Side-chain swaps in a minibinder against a mycobacterial DUF1942 protein

The target is a DUF1942 domain-containing protein from Mycobacteriaceae, and the sequence used may cover only one domain of it.

Target sequence: MQKSRWMAMAVAPLAVATIGLSAAGEASATTVTGFGTMQTLDGPAGDIGYTVKDLRPSSDRVPVPVNGRLYEATTTAQAVRGSVQPVIPQFNARAANGNTYPVLFQAATPQGLDPQALNQGDSHTGKLYFDVTGADPNSVVVNNGAEDLLIWVR

The site consists mostly of loops and centres on two stretches of the target, Gln85 to Pro89 and Phe105 to Gln116. These offer nonpolar surface, exposed backbone and the acidic side chain of Asp114. The binder is a helical protein of 92 residues that meets the site with its first and third helices.

Starting binder sequence: DERERLRELIQVLLKMIRQLKILIRVARAQSDGEDEDFYAEVFDVADDKEEEVKEMLENPDEDDLDEVEELKDEFLELLEKVDERRKRSQRR

Computed backbone of the complex, before any changes:
């Protein structure tokens, strides 16, 4: 039995290639926009809106080792409908050459995005951090481990 | 000023605990029941400690500073352990 019923959950970055069972196009295409525009994910508990901007090198201090160059992006999470929680582990920075840099979810800072659940109408704004060990990223991607859901690209 | 800095540290710790709980939910969803006892135990510890840390935030006490720093280190270690097990599970 496949684990696809947990589609809102983050999954490992490497595709555990399930057989291409659902050819129905239910992945309804990855939504792509420029930075600064809100994109929404619908779920059983509600709808969450994310707005990502200012992907850039960071001068912040983070409490974890950084092997490459520290990048940041400012993210607003908003509970558009229902009570929803930002699933920070789903966020990645990505370079044009396909290099992918998972968010440093262990890099909790005062300026960092709060992962606390949001009641309807509430929002949190804070930073996500990435350890860029290769080419400079040009996008931020929400990926559930199997497919890209949302992309902000410049 | 000193109390404000302690409050900030406690808020950061609370964010770490919440991120651990989210990471565990992700890991359990991917795992086919592998490591379930470990994930359940760590989640319960995180859930209990989240309530204690919320109380610390309401009444910051400078005597708590050493405990806050120790908890920060503990939860960083738990984050790493959960993430390592999650990644191993994905390689099978």
């Amino acid at each position: 039995m496949q684990k696809s019923r947990w589609m809102a959950m983050a999954v490992a970055p490497l595709a555990v290639a399930t057989i291409g069972l659902s050819a129905a196009g239910e992945a309804s295409a990855t939504t792509v926009t420029g930075f600064g525009t809100m994109q929404t994910l619908d779920g059983p508990a509600g709808d969450i809106g994310y707005t990502v901007k200012d992907l850039r090198p960071s001068s912040d201090r983070v409490p974890v080792p950084v092997n490459g160059r520290l990048y940041e992006a400012t993210t607003t999470a908003q509970a558009v409908r229902g009570s929803v929680q930002p699933v920070i582990p789903q966020f990645n920075a990505r370079a044009a050459n396909g290099n992918t840099y998972p968010v440093l979810f262990q890099a909790a800072t005062p300026q960092g995005l709060d992962p606390q659940a949001l009641n309807q109408g509430d929002s949190h704004t804070g930073k996500l951090y990435f350890d860029v060990t290769g080419a400079d990223p040009n996008s931020v991607v929400v990926n559930n481990g199997a497919e890209d859901l949302l992309i902000w690209v410049r | 000023d000193e109390r404000e800095r302690l409050r900030e540290l406690i808020q950061v710790l609370l964010k770490m605990i919440r991120q651990l709980k989210i990471l565990i939910r992700v890991a359990r969803a991917q795992s086919d029941g592998e490591d379930e006892d470990f994930y359940a135990e760590v989640f319960d510890v995180a859930d209990d400690k989240e309530e204690e840390v919320k109380e610390m935030l309401e009444n910051p006490d400078e005597d708590d500073l050493d405990e806050v720093e120790e908890l920060k280190d503990e939860f960083l270690e738990l984050l790493e352990k959960v993430d390592e097990r999650r990644k191993r599970s994905q390689r099978r």

Nothing here has been tested at the bench: the structures and all effects on binding are computed predictions. Each round alters the binder and compares the variant with the working design, meaning the best one so far.

Round 1. On a first pass, Leu23→Val is predicted to help binding. Leu23, on helix 1, rests against target Phe105, and valine keeps that contact. The binder shifts, and its Ile22 loses touch with target Val87. A shorter nonpolar side chain may let the helix settle more comfortably beside the aromatic ring, although the contacts alone do not explain the gain. Val23 enters the working design.

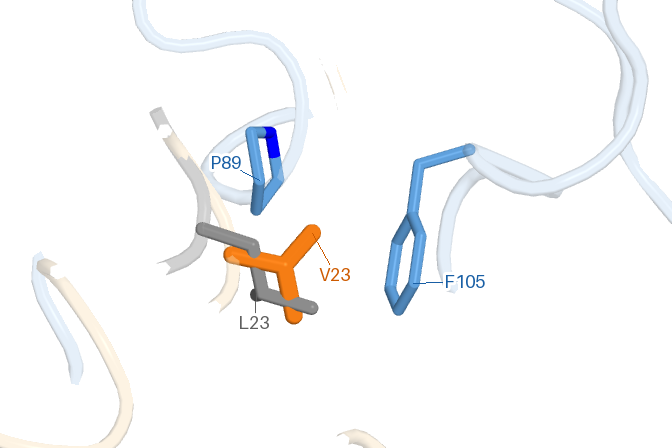
Leu23→Val beside target Pro89 and Phe105, with the old side chain in gray, the new one in orange and target residues in blue. These views use one predicted model apiece and draw its polar contacts as dashes; the text counts only contacts that most of the models share.

Round 2. Lys49→Met, on helix 2, is predicted to strongly disfavor binding. Lys49 has no steady contact with the target, yet the methionine variant cannot be placed on the site with confidence. No lost contact accounts for this. Removing the charge might disturb the binder's own fold or surface, but that is conjecture. Lys49 stays.

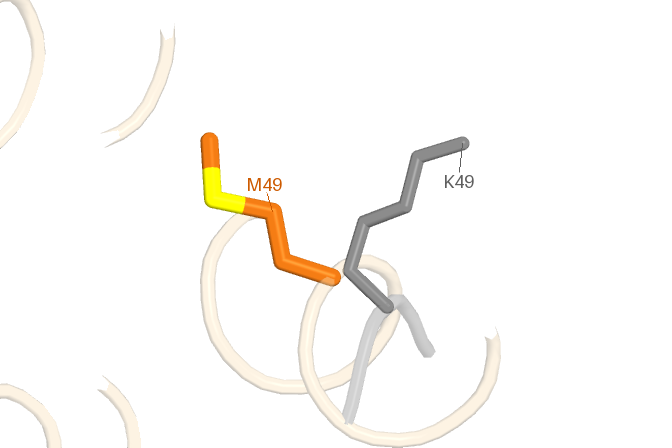
Lys49→Met with the variant laid onto the earlier pose, where no target residue is near enough to draw.

Round 3. In silico, the affinity of the variant combining Lys15→Arg and Asp83→Glu falls far below that of the working design. Lys15, on helix 1, hydrogen-bonds to the backbone of target Thr109, Pro110 and Gly112 and lies against Asp114 and Pro115. Asp83, on helix 3, touches target Phe105. Both swaps preserve charge while lengthening the side chain, and together they leave no reliable pose. This round cannot apportion the loss between them, and neither is kept.

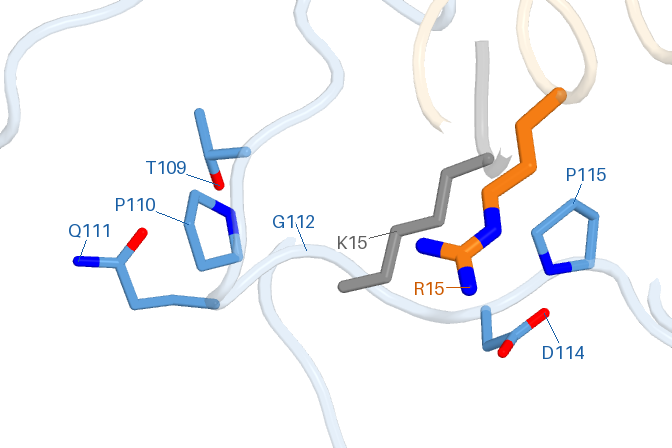
Lys15→Arg beside the target loop residues Thr109 to Gly112, Asp114 and Pro115.

Round 4. For the variant with Arg18→Lys and Asp83→Glu, predicted affinity is much lower than for the working design. Arg18, on helix 1, forms a salt bridge with target Asp114 and both hydrogen-bonds to and leans on Gln116. The variant has no dependable placement. Lysine retains the charge but lacks the broad guanidinium group that can engage an acid and an amide at once, which could matter here. However, Glu83 is present again and could equally be responsible. Both swaps are dropped.

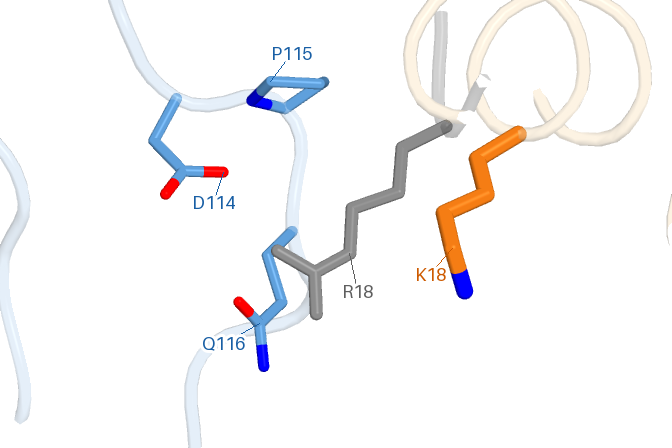
Arg18→Lys beside target Asp114, Pro115 and Gln116.

Round 5. Taken alone, Lys15→Arg appears to hurt modelled binding severely. The lysine's bonds to the backbone of target Thr109, Pro110 and Gly112 give way to an uncertain pose, so this swap is enough to reproduce the loss in round 3. The likely reason is geometric: a compact ammonium group can sit among converging carbonyl oxygens, whereas arginine's larger, flat head needs its partners arranged differently. Lys15 is retained.

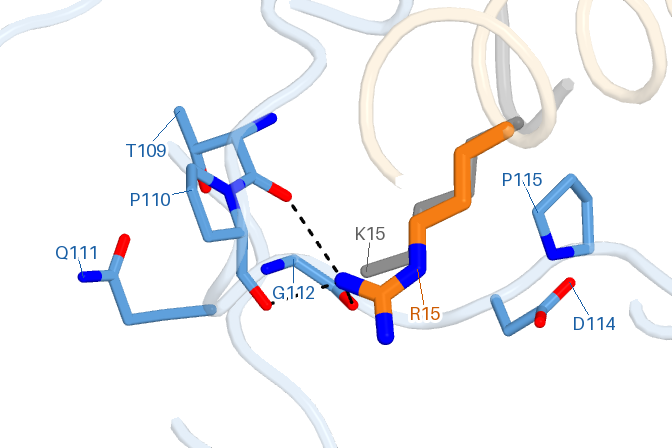
Lys15→Arg as a single swap, with target Thr109 to Gly112, Asp114 and Pro115.

Round 6. Arg86→Phe, on helix 3, favors binding in the prediction. Neither side chain holds a steady contact with the target, and the differences appear on helix 1. There, binder Ile22 regains target Val87, while binder Val26 and Ala29 come to rest on target Leu21. The effect therefore seems indirect, perhaps arising from how the binder's helices sit together. Phe86 is carried forward.

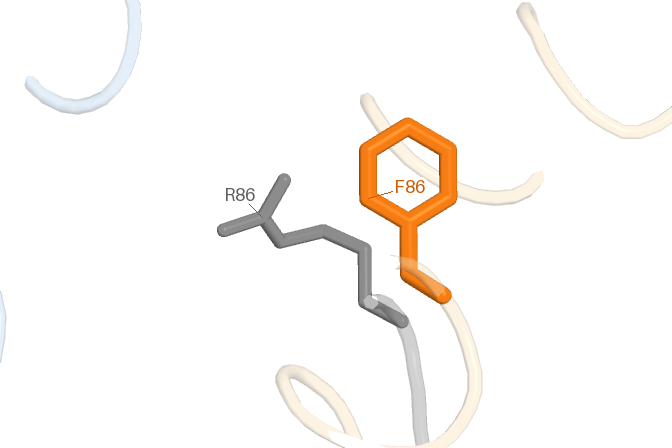
Arg86→Phe, with no target residue close enough to be shown.

Round 7. The computed affinity of the Val26→Leu variant improves on the working design. Val26, on helix 1, lies against target Leu21, whereas leucine meets target Val87 and Pro89 in a shifted pose. Binder Arg18 leaves target Pro115, binder Ile22 leaves target Val87, and binder Gln30 loses a hydrogen bond to the backbone of target Asn144. The longer side chain presumably covers the nonpolar patch well enough to outweigh these losses. Leu26 is adopted.

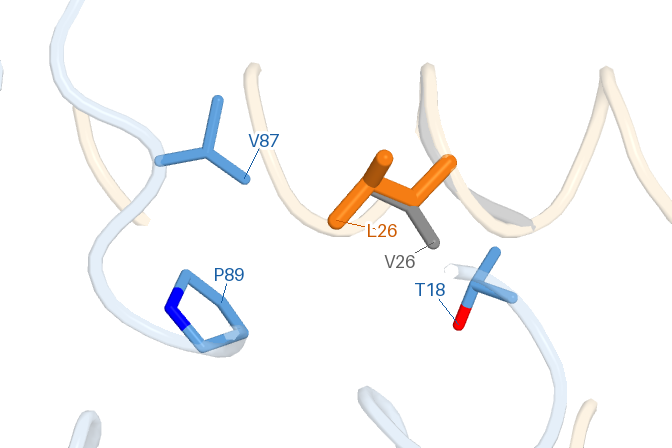
Val26→Leu with target Thr18, Val87 and Pro89, the old binder laid onto the new pose.

Round 8. With Leu79→Asp, expected affinity for the target is far lower. Leu79, on helix 3, sits against target Phe105 and Gln106, and with aspartate no convincing pose emerges. A short, charged side chain offers little to an aromatic face and is costly to strip of water. Aspartate is also a poorer helix former than leucine, and either property could contribute. Leu79 remains.

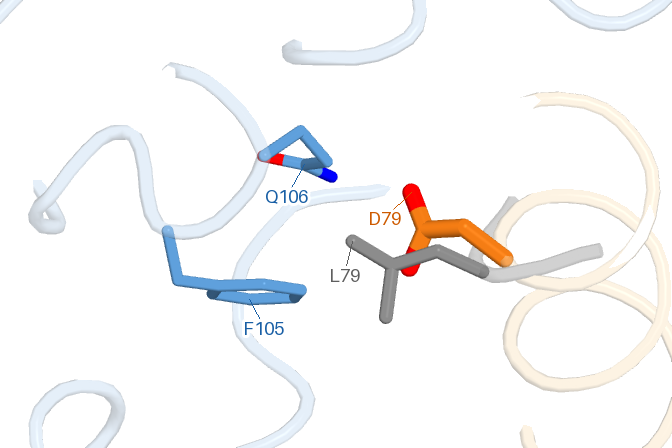
Leu79→Asp with target Phe105 and Gln106, the variant laid onto the earlier pose.

Round 9. Glu74→Ile looks binding-neutral in the model. This helix 3 position makes no lasting contact with the target as either residue, although the pose shifts. Trading an acid for a branched hydrocarbon seems to matter little where neither has a partner on the target. The working design is unchanged.

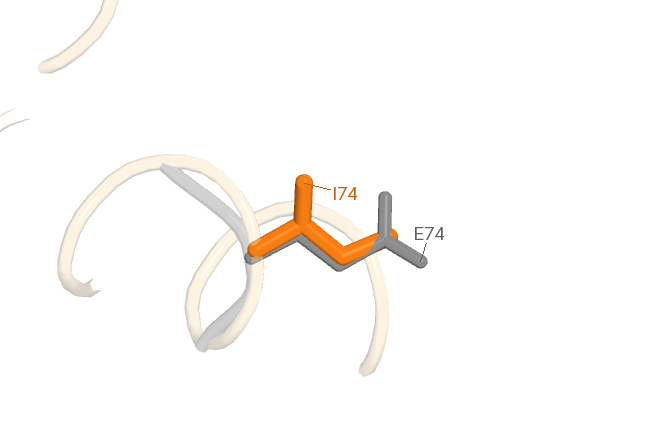
Glu74→Ile with the old binder laid onto the new pose and no target residue in drawing range.

Round 10. Glu52→Asn, on helix 2, has a neutral predicted influence on binding. Neither the acid nor the shorter amide engages the target steadily. The contrast with nearby Lys49 shows that a lack of contacts is a weak guide to whether a charge can be removed. Glu52 is kept.

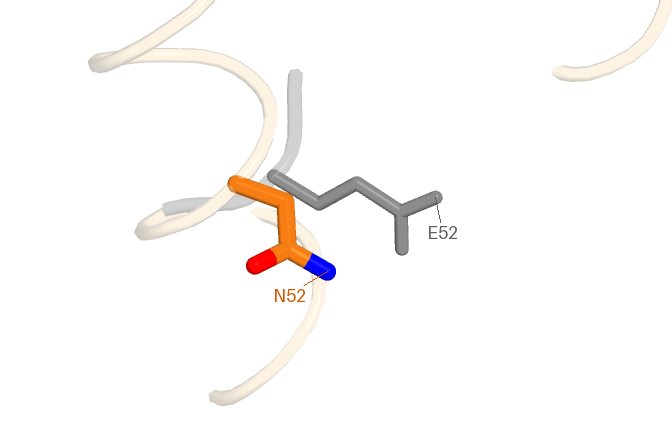
Glu52→Asn, with no target residue near enough to appear.

Round 11. In silico, the affinity of the Val12→Thr variant is on par with the working design. Val12, on helix 1, nestles against target Ala108, Thr109 and Pro110. Threonine keeps Ala108 and Thr109 but lets go of Pro110 as the pose shifts. The two side chains have nearly the same branched shape, which suggests that this spot can accept a hydroxyl in place of a methyl group. With no gain, Val12 stays.

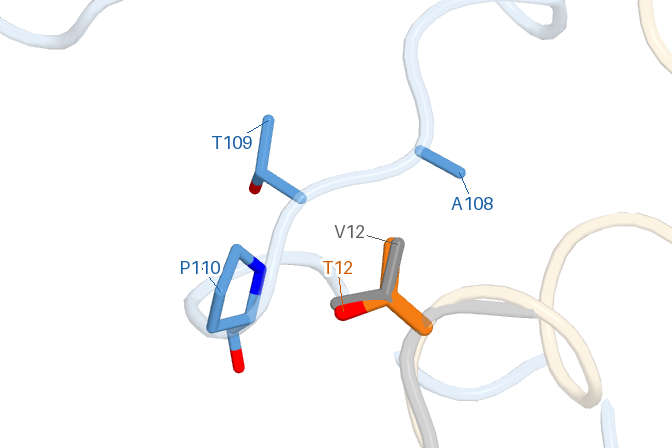
Val12→Thr with target Ala108, Thr109 and Pro110, the old binder laid onto the new pose.

Round 12. For Leu26→Asn, predicted affinity is much lower than for the working design. Leucine covers target Val87 and Pro89, while asparagine only grazes target Met9. The pose shifts, and binder Gln19 loses its hydrogen bond to the backbone of target Phe105. Together with round 7, this suggests that position 26 needs a nonpolar side chain with enough reach, which a polar amide cannot replace. Leu26 is retained.

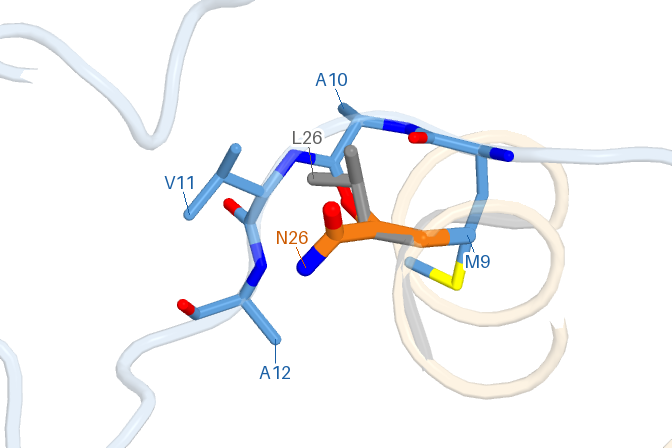
Leu26→Asn with target Met9 to Ala12, the old binder laid onto the new pose.

Round 13. Lys15→Phe appears to do serious harm to computed binding. A phenyl ring cannot donate the hydrogen bonds that lysine makes to the backbone of target Thr109, Pro110 and Gly112, and the variant finds no trustworthy pose. Since arginine also fares badly, the loop seems to need lysine's slender shape and compact charged tip, with positive charge alone being insufficient. The swap is discarded.

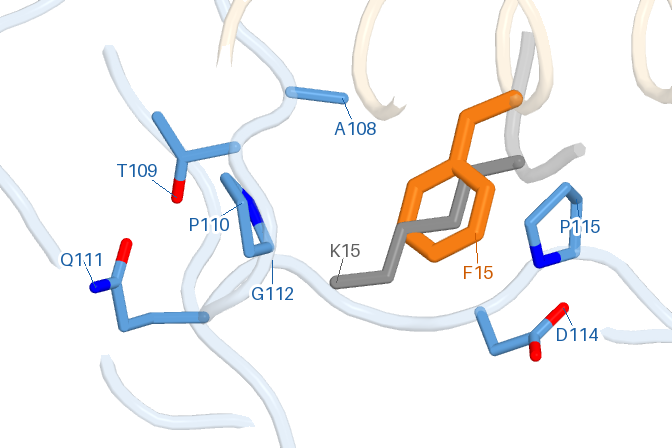
Lys15→Phe beside target Ala108 to Gly112, Asp114 and Pro115.

Round 14. Lys87→Glu, near the end of helix 3, is predicted to disfavor binding sharply. Lys87 lies against target Pro13, whereas glutamate merely brushes target Ala15. In the shifted pose, binder Arg18 regains target Pro115, but binder Leu79 parts from target Gln106. The charge reversal may unsettle this end of the helix, though no salt bridge to the target is lost and the contacts explain the size of the drop only partly. Lys87 stays.

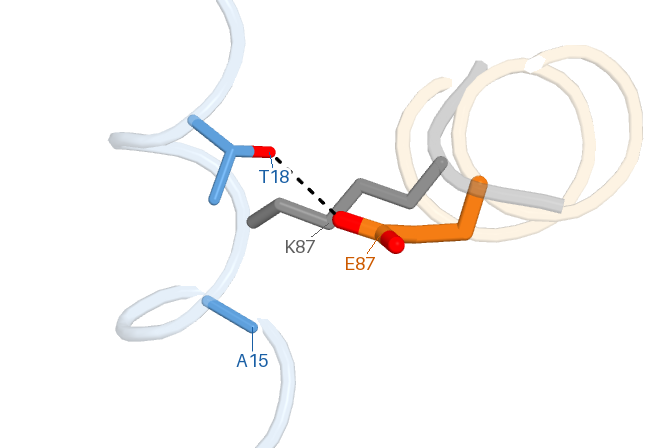
Lys87→Glu with target Ala15 and Thr18, the old binder laid onto the new pose.

Round 15. The modelled affinity of the Ile22→Ala variant declines relative to the working design. Ile22, on helix 1, spans target Gln85 and Pro115, linking the two stretches of the site. Alanine reaches only Gln85, and the binder takes a different pose. A lone methyl group is probably too small to fill the space between the loops. Ile22 is kept.

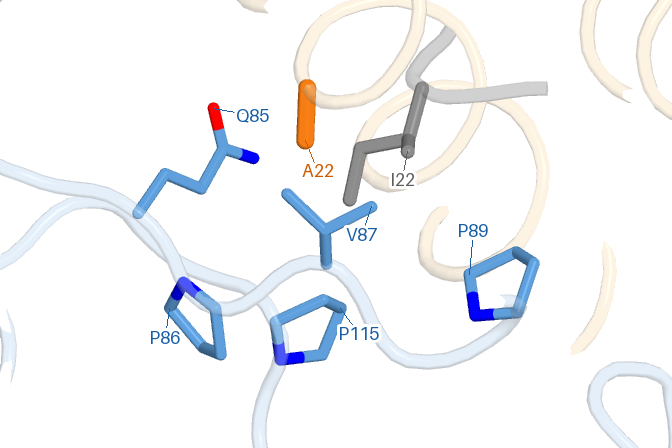
Ile22→Ala among target Gln85, Pro86, Val87, Pro89 and Pro115.

Round 16. With Glu77→Asp, expected affinity is similar to that of the working design. The swap shortens a helix 3 side chain and preserves its charge. The pose shifts, but neither acid has a steady partner on the target, consistent with the lack of effect. The swap is not carried forward.

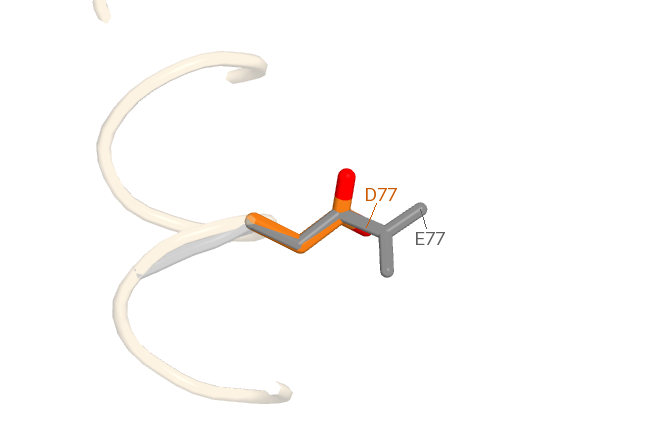
Glu77→Asp with the old binder laid onto the new pose and no target residue close enough to draw.

Round 17. Made together, Gln19→Met and Arg25→Ile are predicted to help binding. Both lie on helix 1. Gln19 touches target Phe105 and hydrogen-bonds to its backbone, whereas methionine gives up the bond and lies among target Ile88, Pro89, Phe105 and Pro115. Arg25 hydrogen-bonds to target Gln85, and isoleucine has no steady contact there. The pose shifts, returning binder Arg18 to target Pro115. A flexible nonpolar side chain filling a hydrophobic hollow is a plausible source of the gain, but neither swap is tested alone, so the credit belongs to the pair. Both are adopted.

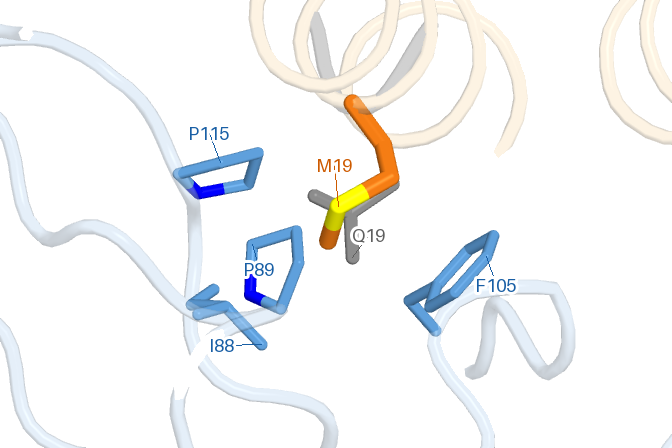
Gln19→Met with target Ile88, Pro89, Phe105 and Pro115, the old binder laid onto the new pose.

The best design overall is the round 17 variant, which carries Gln19→Met, Leu23→Val, Arg25→Ile, Val26→Leu and Arg86→Phe. It is predicted to bind far better than the starting design, and its interface is modelled with confidence.

Final binder sequence: DERERLRELIQVLLKMIRMLKIVIILARAQSDGEDEDFYAEVFDVADDKEEEVKEMLENPDEDDLDEVEELKDEFLELLEKVDERFKRSQRR

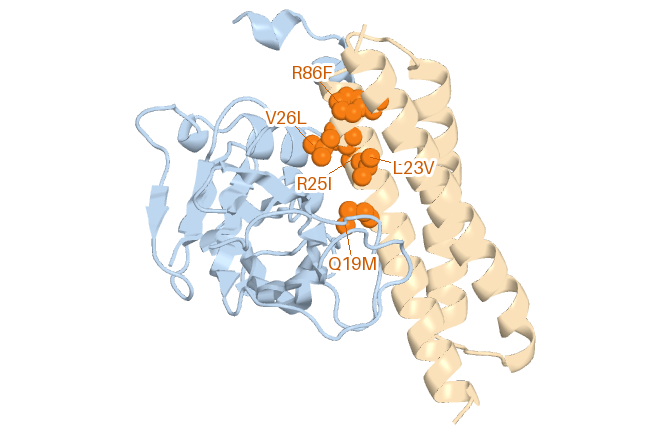
The whole final complex, with the target in pale blue, the binder in pale orange and side chains that differ from the start as orange spheres.

Against this target, the predictions favor a helix that pairs a precise polar anchor with a nonpolar face. The anchor is binder Lys15, bonded to the backbone of target Thr109, Pro110 and Gly112. Beside it, binder Arg18 pairs with target Asp114 and is prudent to keep, although its replacement is never examined alone. The nonpolar face covers target Val87, Ile88, Pro89, Phe105 and Pro115. It is best served by binder methionine at 19 (introduced with Ile25), the bulk of isoleucine at 22, a compact valine at 23 and the reach of leucine at 26. On helix 3, binder Leu79 supports the interface at target Phe105 and Gln106, flanked by binder Leu76 and Asp83. Binder position 12 accepts either valine or threonine.

The predictions argue against arginine or phenylalanine at binder position 15, alanine at 22, an amide at 26 and an acid at 79 or 87. Away from the site, the swaps tried at 52, 74 and 77 make little computed difference, but phenylalanine is favored at 86 and methionine strongly disfavored at 49, so positions without target contacts cannot be assumed to be free.